The target is a STAS domain protein from Colwellia: MSKANIVLNHGTLTVSGQLSRHSVAHIKNSEYVNWFAHGAINVDLSDVSKVDTAGLAWLFYLLEQAAHHSCQLSFSNIPEKLTKLITLSGVDGLLPITCD

The starting binder is an antibody Fv: VH: QITLKESGPTLVKPTQTLTLTCTFSGFSLDTFETGVSWIRQPPGKALEWLALILIGNAKFNNPSLKSRLTVTKDTSKNQVVLTMTNMDPVDTATYYCARNDYREYFDYWGQGTLVTVSS VL: DIQMTQSPSSLSTSVGDRVTITCRASQGIEEYLAWYQQKPGKAPKLLIYEASTLQSGVASRFSGSGSGTDFTFTISSLQPEDVATYFCQQTEYLPLTFGQGTKLEIK

Computed backbone of the complex, before any changes:
Amino acid sequence: MSKANIVLNHGTLTVSGQLSRHSVAHIKNSEYVNWFAHGAINVDLSDVSKVDTAGLAWLFYLLEQAAHHSCQLSFSNIPEKLTKLITLSGVDGLLPITCD
Amino acid sequence: QITLKESGPTLVKPTQTLTLTCTFSGFSLDTFETGVSWIRQPPGKALEWLALILIGNAKFNNPSLKSRLTVTKDTSKNQVVLTMTNMDPVDTATYYCARNDYREYFDYWGQGTLVTVSS
Amino acid sequence: DIQMTQSPSSLSTSVGDRVTITCRASQGIEEYLAWYQQKPGKAPKLLIYEASTLQSGVASRFSGSGSGTDFTFTISSLQPEDVATYFCQQTEYLPLTFGQGTKLEIK
């Protein structure tokens, strides 16, 4: 499965599938604008099956784009593989994470 | 036009700290699609990837070099800085900076700088 | 770490000959492999990425194939300017790793 599936529902952006070099380039700019119009969004990562460095870079890109559009972004249900990647990259605490 | 150029000392004594600067143009590190890596090549030997820096100040070091490596960026100057502590003669190599695509291949390279570590 | 093993380590052949270089990964990397050309005193140049995709501006005589662990790089008709060392690189896993290189010379 080489796709990310991203669905916005009631201020929660659910990401499923792969968040990787094989998926992130296919997410179009018009989708970001539609998401950020909500002003505050929680990104739920519970159904992410694969993540790599491109996926992590995309999460930071999303955070910077949301800030540019005055949208408050938070992240929840961080998969263990992504937590390990965050620690290895030295960016612990830079993603706003909520405990659910 | 995309360019990268390495600068820094060419001769370093054992135990000293090496600091190299990569100055680049024609792209930015404010997107997920590109990063900058440092790669070295000892004379007559294979290339060795050292470090990668991405958007959000995310960075990855080759574990074979443990905590000897620090990579930082200054996006206002289009610069990436590599710091490598406790240099040893085995670290003698040509040091390159290169742009990596999000798929982790290196499409643009600097010309490289030879760093010699000797007494 | 993924070891990348190239064969042969060196190769001497004639202008116009077909050149084949192989690269083997120590574990599966799907199609996530790149090929580089490096001339003496110069930085590497990307020729092929994702095993078989030719980088923009690269001559069509260069090609690549393979997936999994076994990959092949081909020059269909060797030209004098192709004298160089060729490296493969796996792009699937950190740390990123390169093959030891194949030195290509003209007889």

The site is mostly helical, formed by target Val24, Ala25, Tyr32, Thr53, Ala54, Leu56, Ala57, Trp58, Phe60, Tyr61, Glu64, Leu85, Leu88 and Ser89. Target loops add Arg21, His22, Lys50 and Val91. Numbering runs sequentially along each chain and follows no antibody scheme.

Every structure and binding outcome here is computed, and none is measured. Each step makes a swap in the current lead, initially the starting binder, and is judged against it.

Q: Would heavy-chain Y102D likely compromise the binder's hold on the target?

A: Yes, the predicted hold is far weaker. In CDR-H3, Tyr102 rests against target Arg21, Ala25 and Ala54. With aspartate, the complex cannot be modelled with confidence. A short acid probably cannot replace the ring's broad surface, even with an arginine nearby.

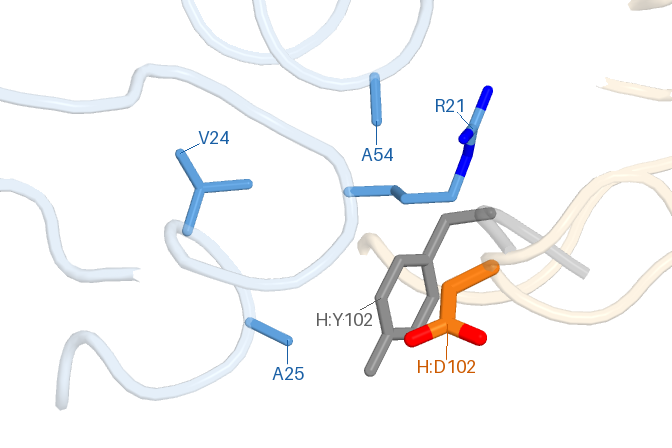
Heavy-chain Y102D is shown with the old side chain in gray, the new one in orange, and target Arg21, Val24, Ala25 and Ala54 in blue. Only one of the repeated predictions is pictured each time, with dashes for its possible hydrogen bonds; the text goes by what most predictions agree on, which may be fewer bonds.

Q: Would heavy-chain L54A tighten or loosen the grip on the target?

A: Loosen it greatly, by prediction. Leu54 in CDR-H2 lies against target Thr53, and the alanine variant has no reliable bound arrangement. Trimming the side chain may leave a gap at the interface or deprive the loop of support.

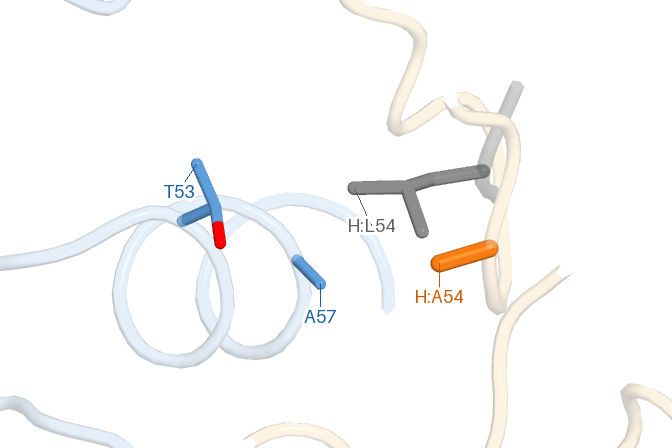
Heavy-chain L54A is shown beside target Thr53 and Ala57.

Q: Is the heavy-chain F32Y variant predicted to bind the target more strongly?

A: No, it appears comparable, and the current lead stands. Phe32 in CDR-H1 covers a hydrophobic patch of target Val24, Ala25, Ala57, Trp58 and Tyr61. Tyrosine keeps these contacts except Ala25, suggesting that the ring does the work and the hydroxyl adds little.

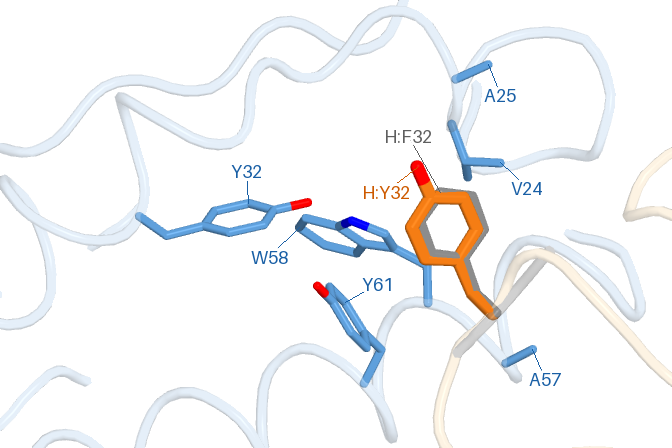
Heavy-chain F32Y is shown among target Val24, Ala25, Ala57, Trp58 and Tyr61.

Q: Is the heavy-chain K59V variant expected to keep, gain or lose binding?

A: It is expected to gain binding, and it becomes the current lead. Either residue at this CDR-H2 position makes a backbone-to-backbone hydrogen bond with target Ser89. Elsewhere, heavy-chain Phe60 now reaches target Leu56, while light-chain Glu92 loses its salt bridge to target Lys50. Valine may suit the local backbone shape, but its own contact does not explain the gain.

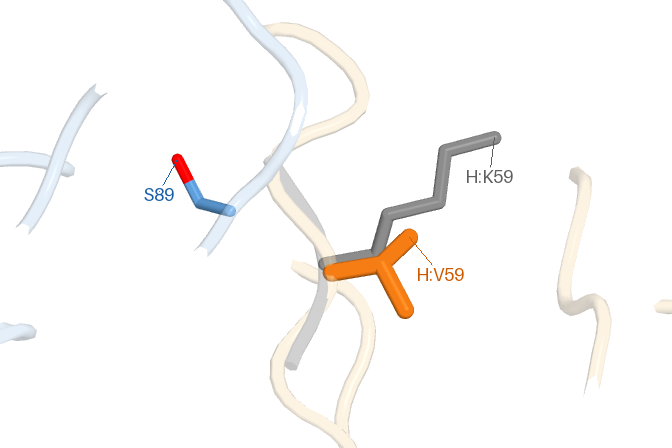
Heavy-chain K59V is shown next to target Ser89.

Q: Would heavy-chain F32L be likely to compromise the hold?

A: Yes, the computed hold suffers badly. Phenylalanine spans the target patch around Trp58 and Tyr61, whereas leucine leaves the binder without a trustworthy placement. Since tyrosine is tolerated, the patch seems to need a broad aromatic ring, and hydrophobicity alone falls short.

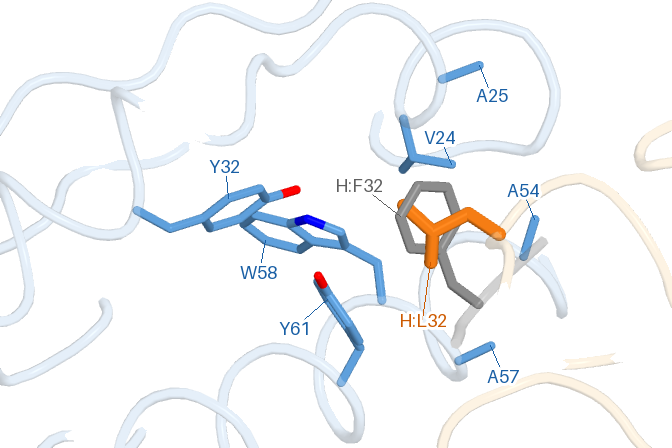
Heavy-chain F32L is shown among target Val24, Ala25, Ala57, Trp58 and Tyr61.

Q: Would heavy-chain E104N tighten or loosen the grip?

A: Tighten it, by a large predicted margin, so it joins K59V in the current lead. Both residues at this CDR-H3 position hydrogen-bond to target Thr53. With asparagine, heavy-chain Arg103 adds backbone hydrogen bonding and packing against target Arg21, and light-chain Glu92 regains its salt bridge to target Lys50. A neutral amide plausibly keeps the polar contact without the cost of shielding a charge from water.

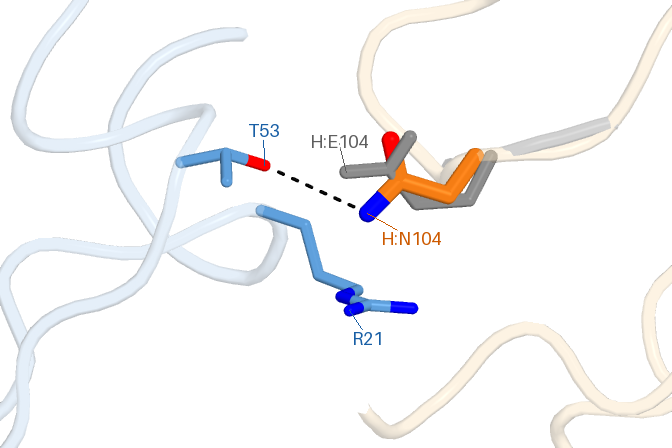
Heavy-chain E104N is shown with target Arg21 and Thr53.

Q: Is the heavy-chain D30S variant predicted to bind more strongly?

A: No, it looks much the same, and the swap is set aside. Aspartate and serine at this CDR-H1 position both merely graze target Tyr61 and Glu64. Removing an acid near Glu64 might ease repulsion, but the contact is probably too marginal to matter.

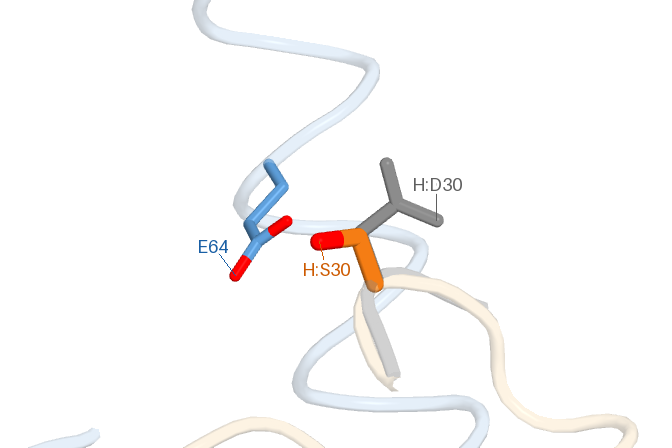
Heavy-chain D30S is shown near target Glu64.

Q: Should the heavy-chain N104D variant be expected to keep, gain or lose binding?

A: It is predicted to lose binding, so Asn104 stays. Aspartate trades the hydrogen bond with target Thr53 for a salt bridge with target Arg21, and heavy-chain Arg103 loses a backbone hydrogen bond to that arginine. The new ion pair apparently fails to repay what it disrupts. Both acids thus trail the neutral amide here.

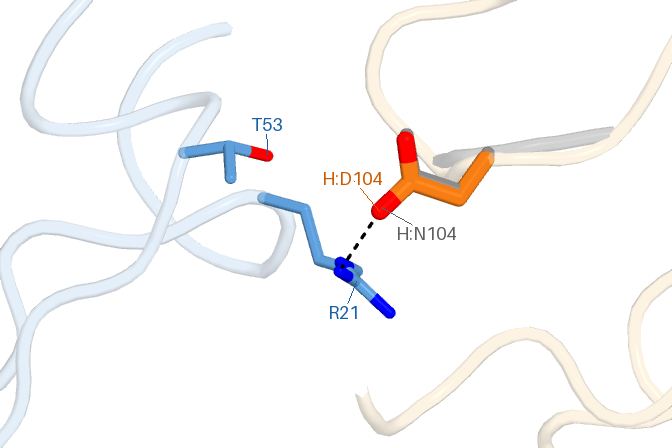
Heavy-chain N104D is shown with target Arg21 and Thr53.

Q: Would heavy-chain L54F likely compromise the binder's hold?

A: Yes, the modelled hold weakens sharply. Phenylalanine lies against target Ala57 where leucine meets Thr53, and neighbouring heavy-chain Ile55 loses contact with target Phe60. The ring may crowd the loop. With alanine also faring poorly, the position seems suited to leucine's intermediate size.

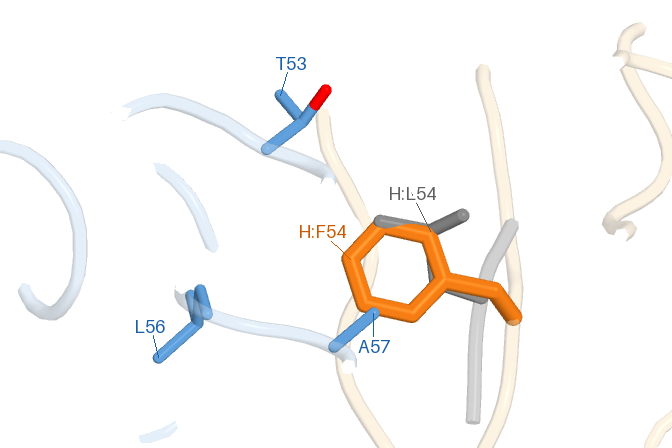
Heavy-chain L54F is shown beside target Thr53, Leu56 and Ala57.

Q: Would heavy-chain A58I tighten or loosen the grip on the target?

A: Tighten it, according to the prediction, and it is carried forward with K59V and E104N. Ala58 in CDR-H2 only brushes target Leu56, Ser89 and Val91, whereas isoleucine nestles against target Leu56, Ala57, Phe60 and Val91. Light-chain Tyr32 also gains packing with target Arg21, though heavy-chain Leu54 loses its packing with target Thr53. The larger side chain probably fills a hydrophobic space that alanine leaves open.

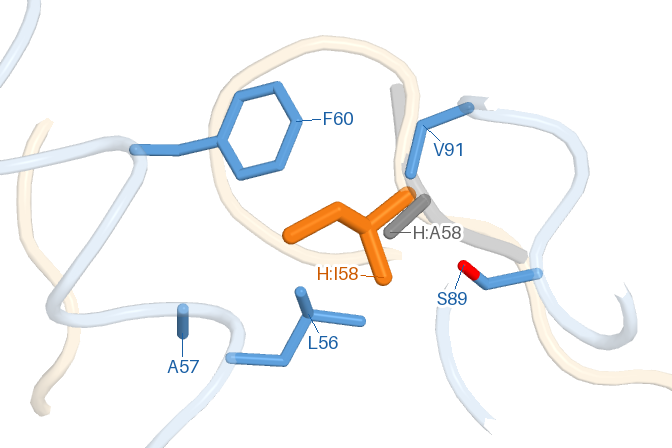
Heavy-chain A58I is shown among target Leu56, Ala57, Phe60, Ser89 and Val91.

Q: Is the heavy-chain Y102F variant predicted to bind the target more strongly?

A: No, it is predicted to bind far more weakly. Phenylalanine keeps the contact with target Arg21 but loses Ala25 and Ala54. Only the hydroxyl is removed, and no hydrogen bond is identified for it, so its role may be to extend or seat the ring. Together with the aspartate result, this suggests that the whole tyrosine matters.

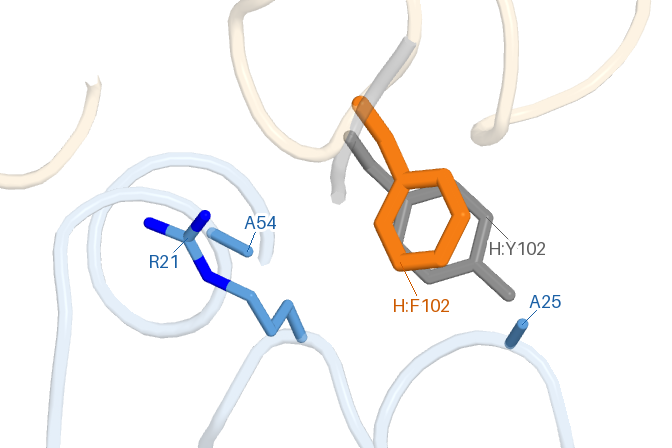
Heavy-chain Y102F is shown with target Arg21, Ala25 and Ala54.

Q: Is the heavy-chain V59R variant expected to keep, gain or lose binding?

A: It is expected to keep it, and the current lead retains valine. The backbone bond to target Ser89 persists, while heavy-chain Phe60 slips off target Leu56. Arginine is positive like lysine, so neither charge removal nor the Leu56 contact readily explains valine's earlier advantage.

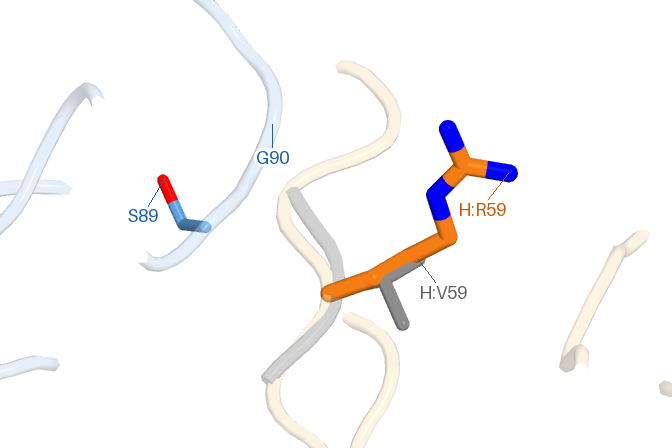
Heavy-chain V59R is shown next to target Ser89 and Gly90.

Q: Would heavy-chain N104F be likely to compromise the hold on the target?

A: Yes, a severe loss is predicted. Packing against target Thr53 and Ala57 replaces the hydrogen bond to Thr53, and the binder shifts. Heavy-chain Phe60 picks up target Ala57, Phe60 and Val91, but heavy-chain Phe32 leaves target Ala25, and heavy-chain Ile55 leaves target Ala57 and Phe60. A bulky ring in this polar spot appears to push the interface into a poorer fit.

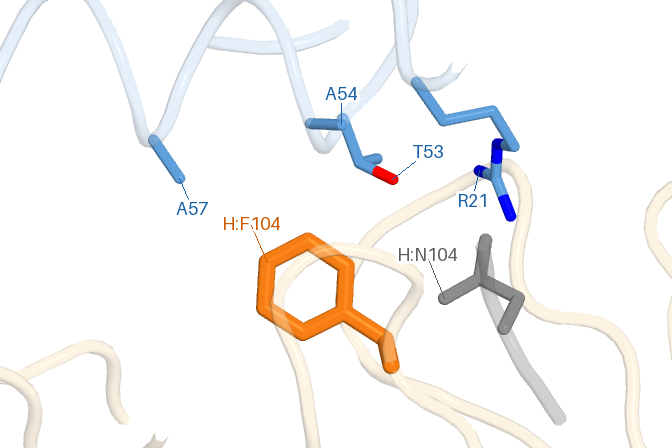
Heavy-chain N104F is shown among target Arg21, Thr53, Ala54 and Ala57.

Q: Would light-chain E30I tighten or loosen the grip?

A: Neither, by prediction, so the current lead is unchanged. Glu30 in CDR-L1 makes only glancing contact with target Lys50, and isoleucine finds no lasting partner. Heavy-chain Phe60 loses target Leu56 without evident cost. This light-chain position seems to lie at the rim of the interface.

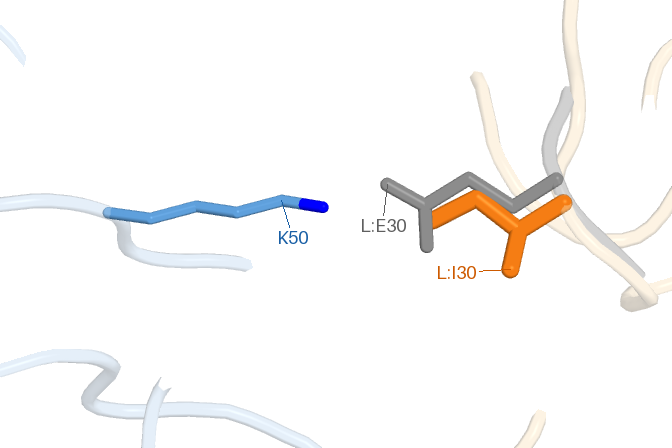
Light-chain E30I is shown near target Lys50.

Q: Is the heavy-chain N57S variant predicted to bind more strongly?

A: No, it appears comparable, and asparagine stays. Both residues at this CDR-H2 position just skim target Ser89 and Val91, so exchanging one small polar side chain for another probably changes little.

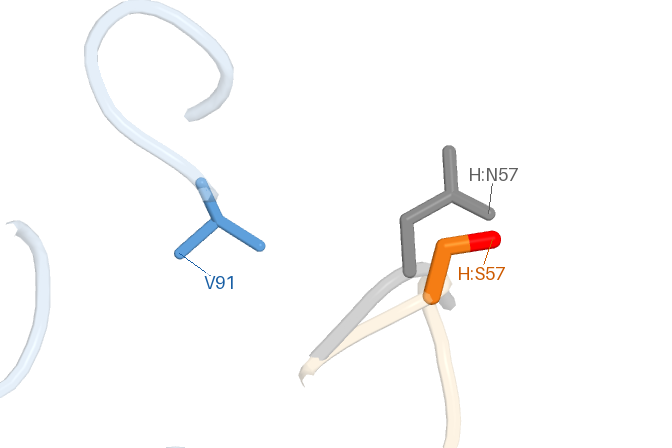
Heavy-chain N57S is shown near target Val91.

The best design overall carries heavy-chain A58I, K59V and E104N. It has a confidently modelled interface and is predicted to bind far better than the starting binder.

Its sequence is: VH: QITLKESGPTLVKPTQTLTLTCTFSGFSLDTFETGVSWIRQPPGKALEWLALILIGNIVFNNPSLKSRLTVTKDTSKNQVVLTMTNMDPVDTATYYCARNDYRNYFDYWGQGTLVTVSS VL: DIQMTQSPSSLSTSVGDRVTITCRASQGIEEYLAWYQQKPGKAPKLLIYEASTLQSGVASRFSGSGSGTDFTFTISSLQPEDVATYFCQQTEYLPLTFGQGTKLEIK

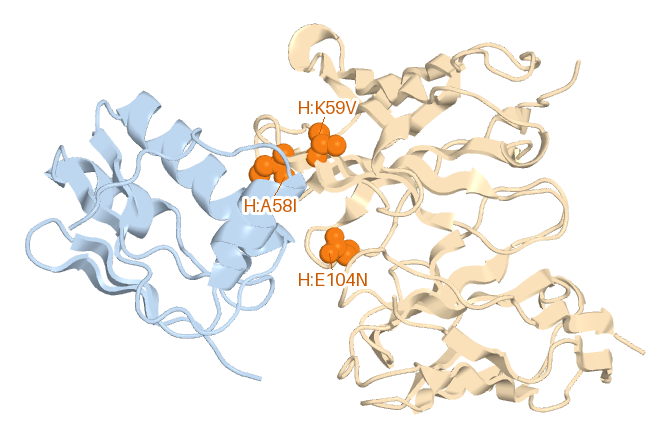
The whole final complex is shown with the target in pale blue, the binder in pale orange, and side chains that differ from the start as orange spheres.

Against the target's helices, the predictions favor closely fitted hydrophobic side chains. Heavy-chain position 32 prefers an aromatic ring over target Trp58 and Tyr61. Heavy-chain Ile55 and Ile58 cover the surface around target Ala57 and Phe60, while heavy-chain Phe60 reaches target Thr53, Leu56, Leu85, Leu88 and Ser89, although the roles of heavy-chain Ile55 and Phe60 rest on contacts alone. Heavy-chain position 59 bonds to target Ser89 through its backbone, with valine preferred to lysine and arginine comparable to valine. Leucine is the best residue tried at heavy-chain 54, even though its packing against target Thr53 is absent from the final model.

Around target Arg21 and Thr53, the predictions favor tyrosine at heavy-chain 102 and a small, neutral hydrogen-bonding residue, asparagine, at 104. Heavy-chain Arg103 and light-chain Tyr32, Thr91 and Glu92 surround target Arg21. Light-chain Tyr32 also engages target His22, light-chain Glu92 pairs with target Lys50, and light-chain Leu94 rests on target Thr53.

On the heavy chain, the predictions argue against leucine at 32, alanine or phenylalanine at 54, aspartate or even phenylalanine at 102, and an acid or bulky ring at 104. The swaps tried at the rim, at heavy-chain 30 and 57 and light-chain 30, make little predicted difference.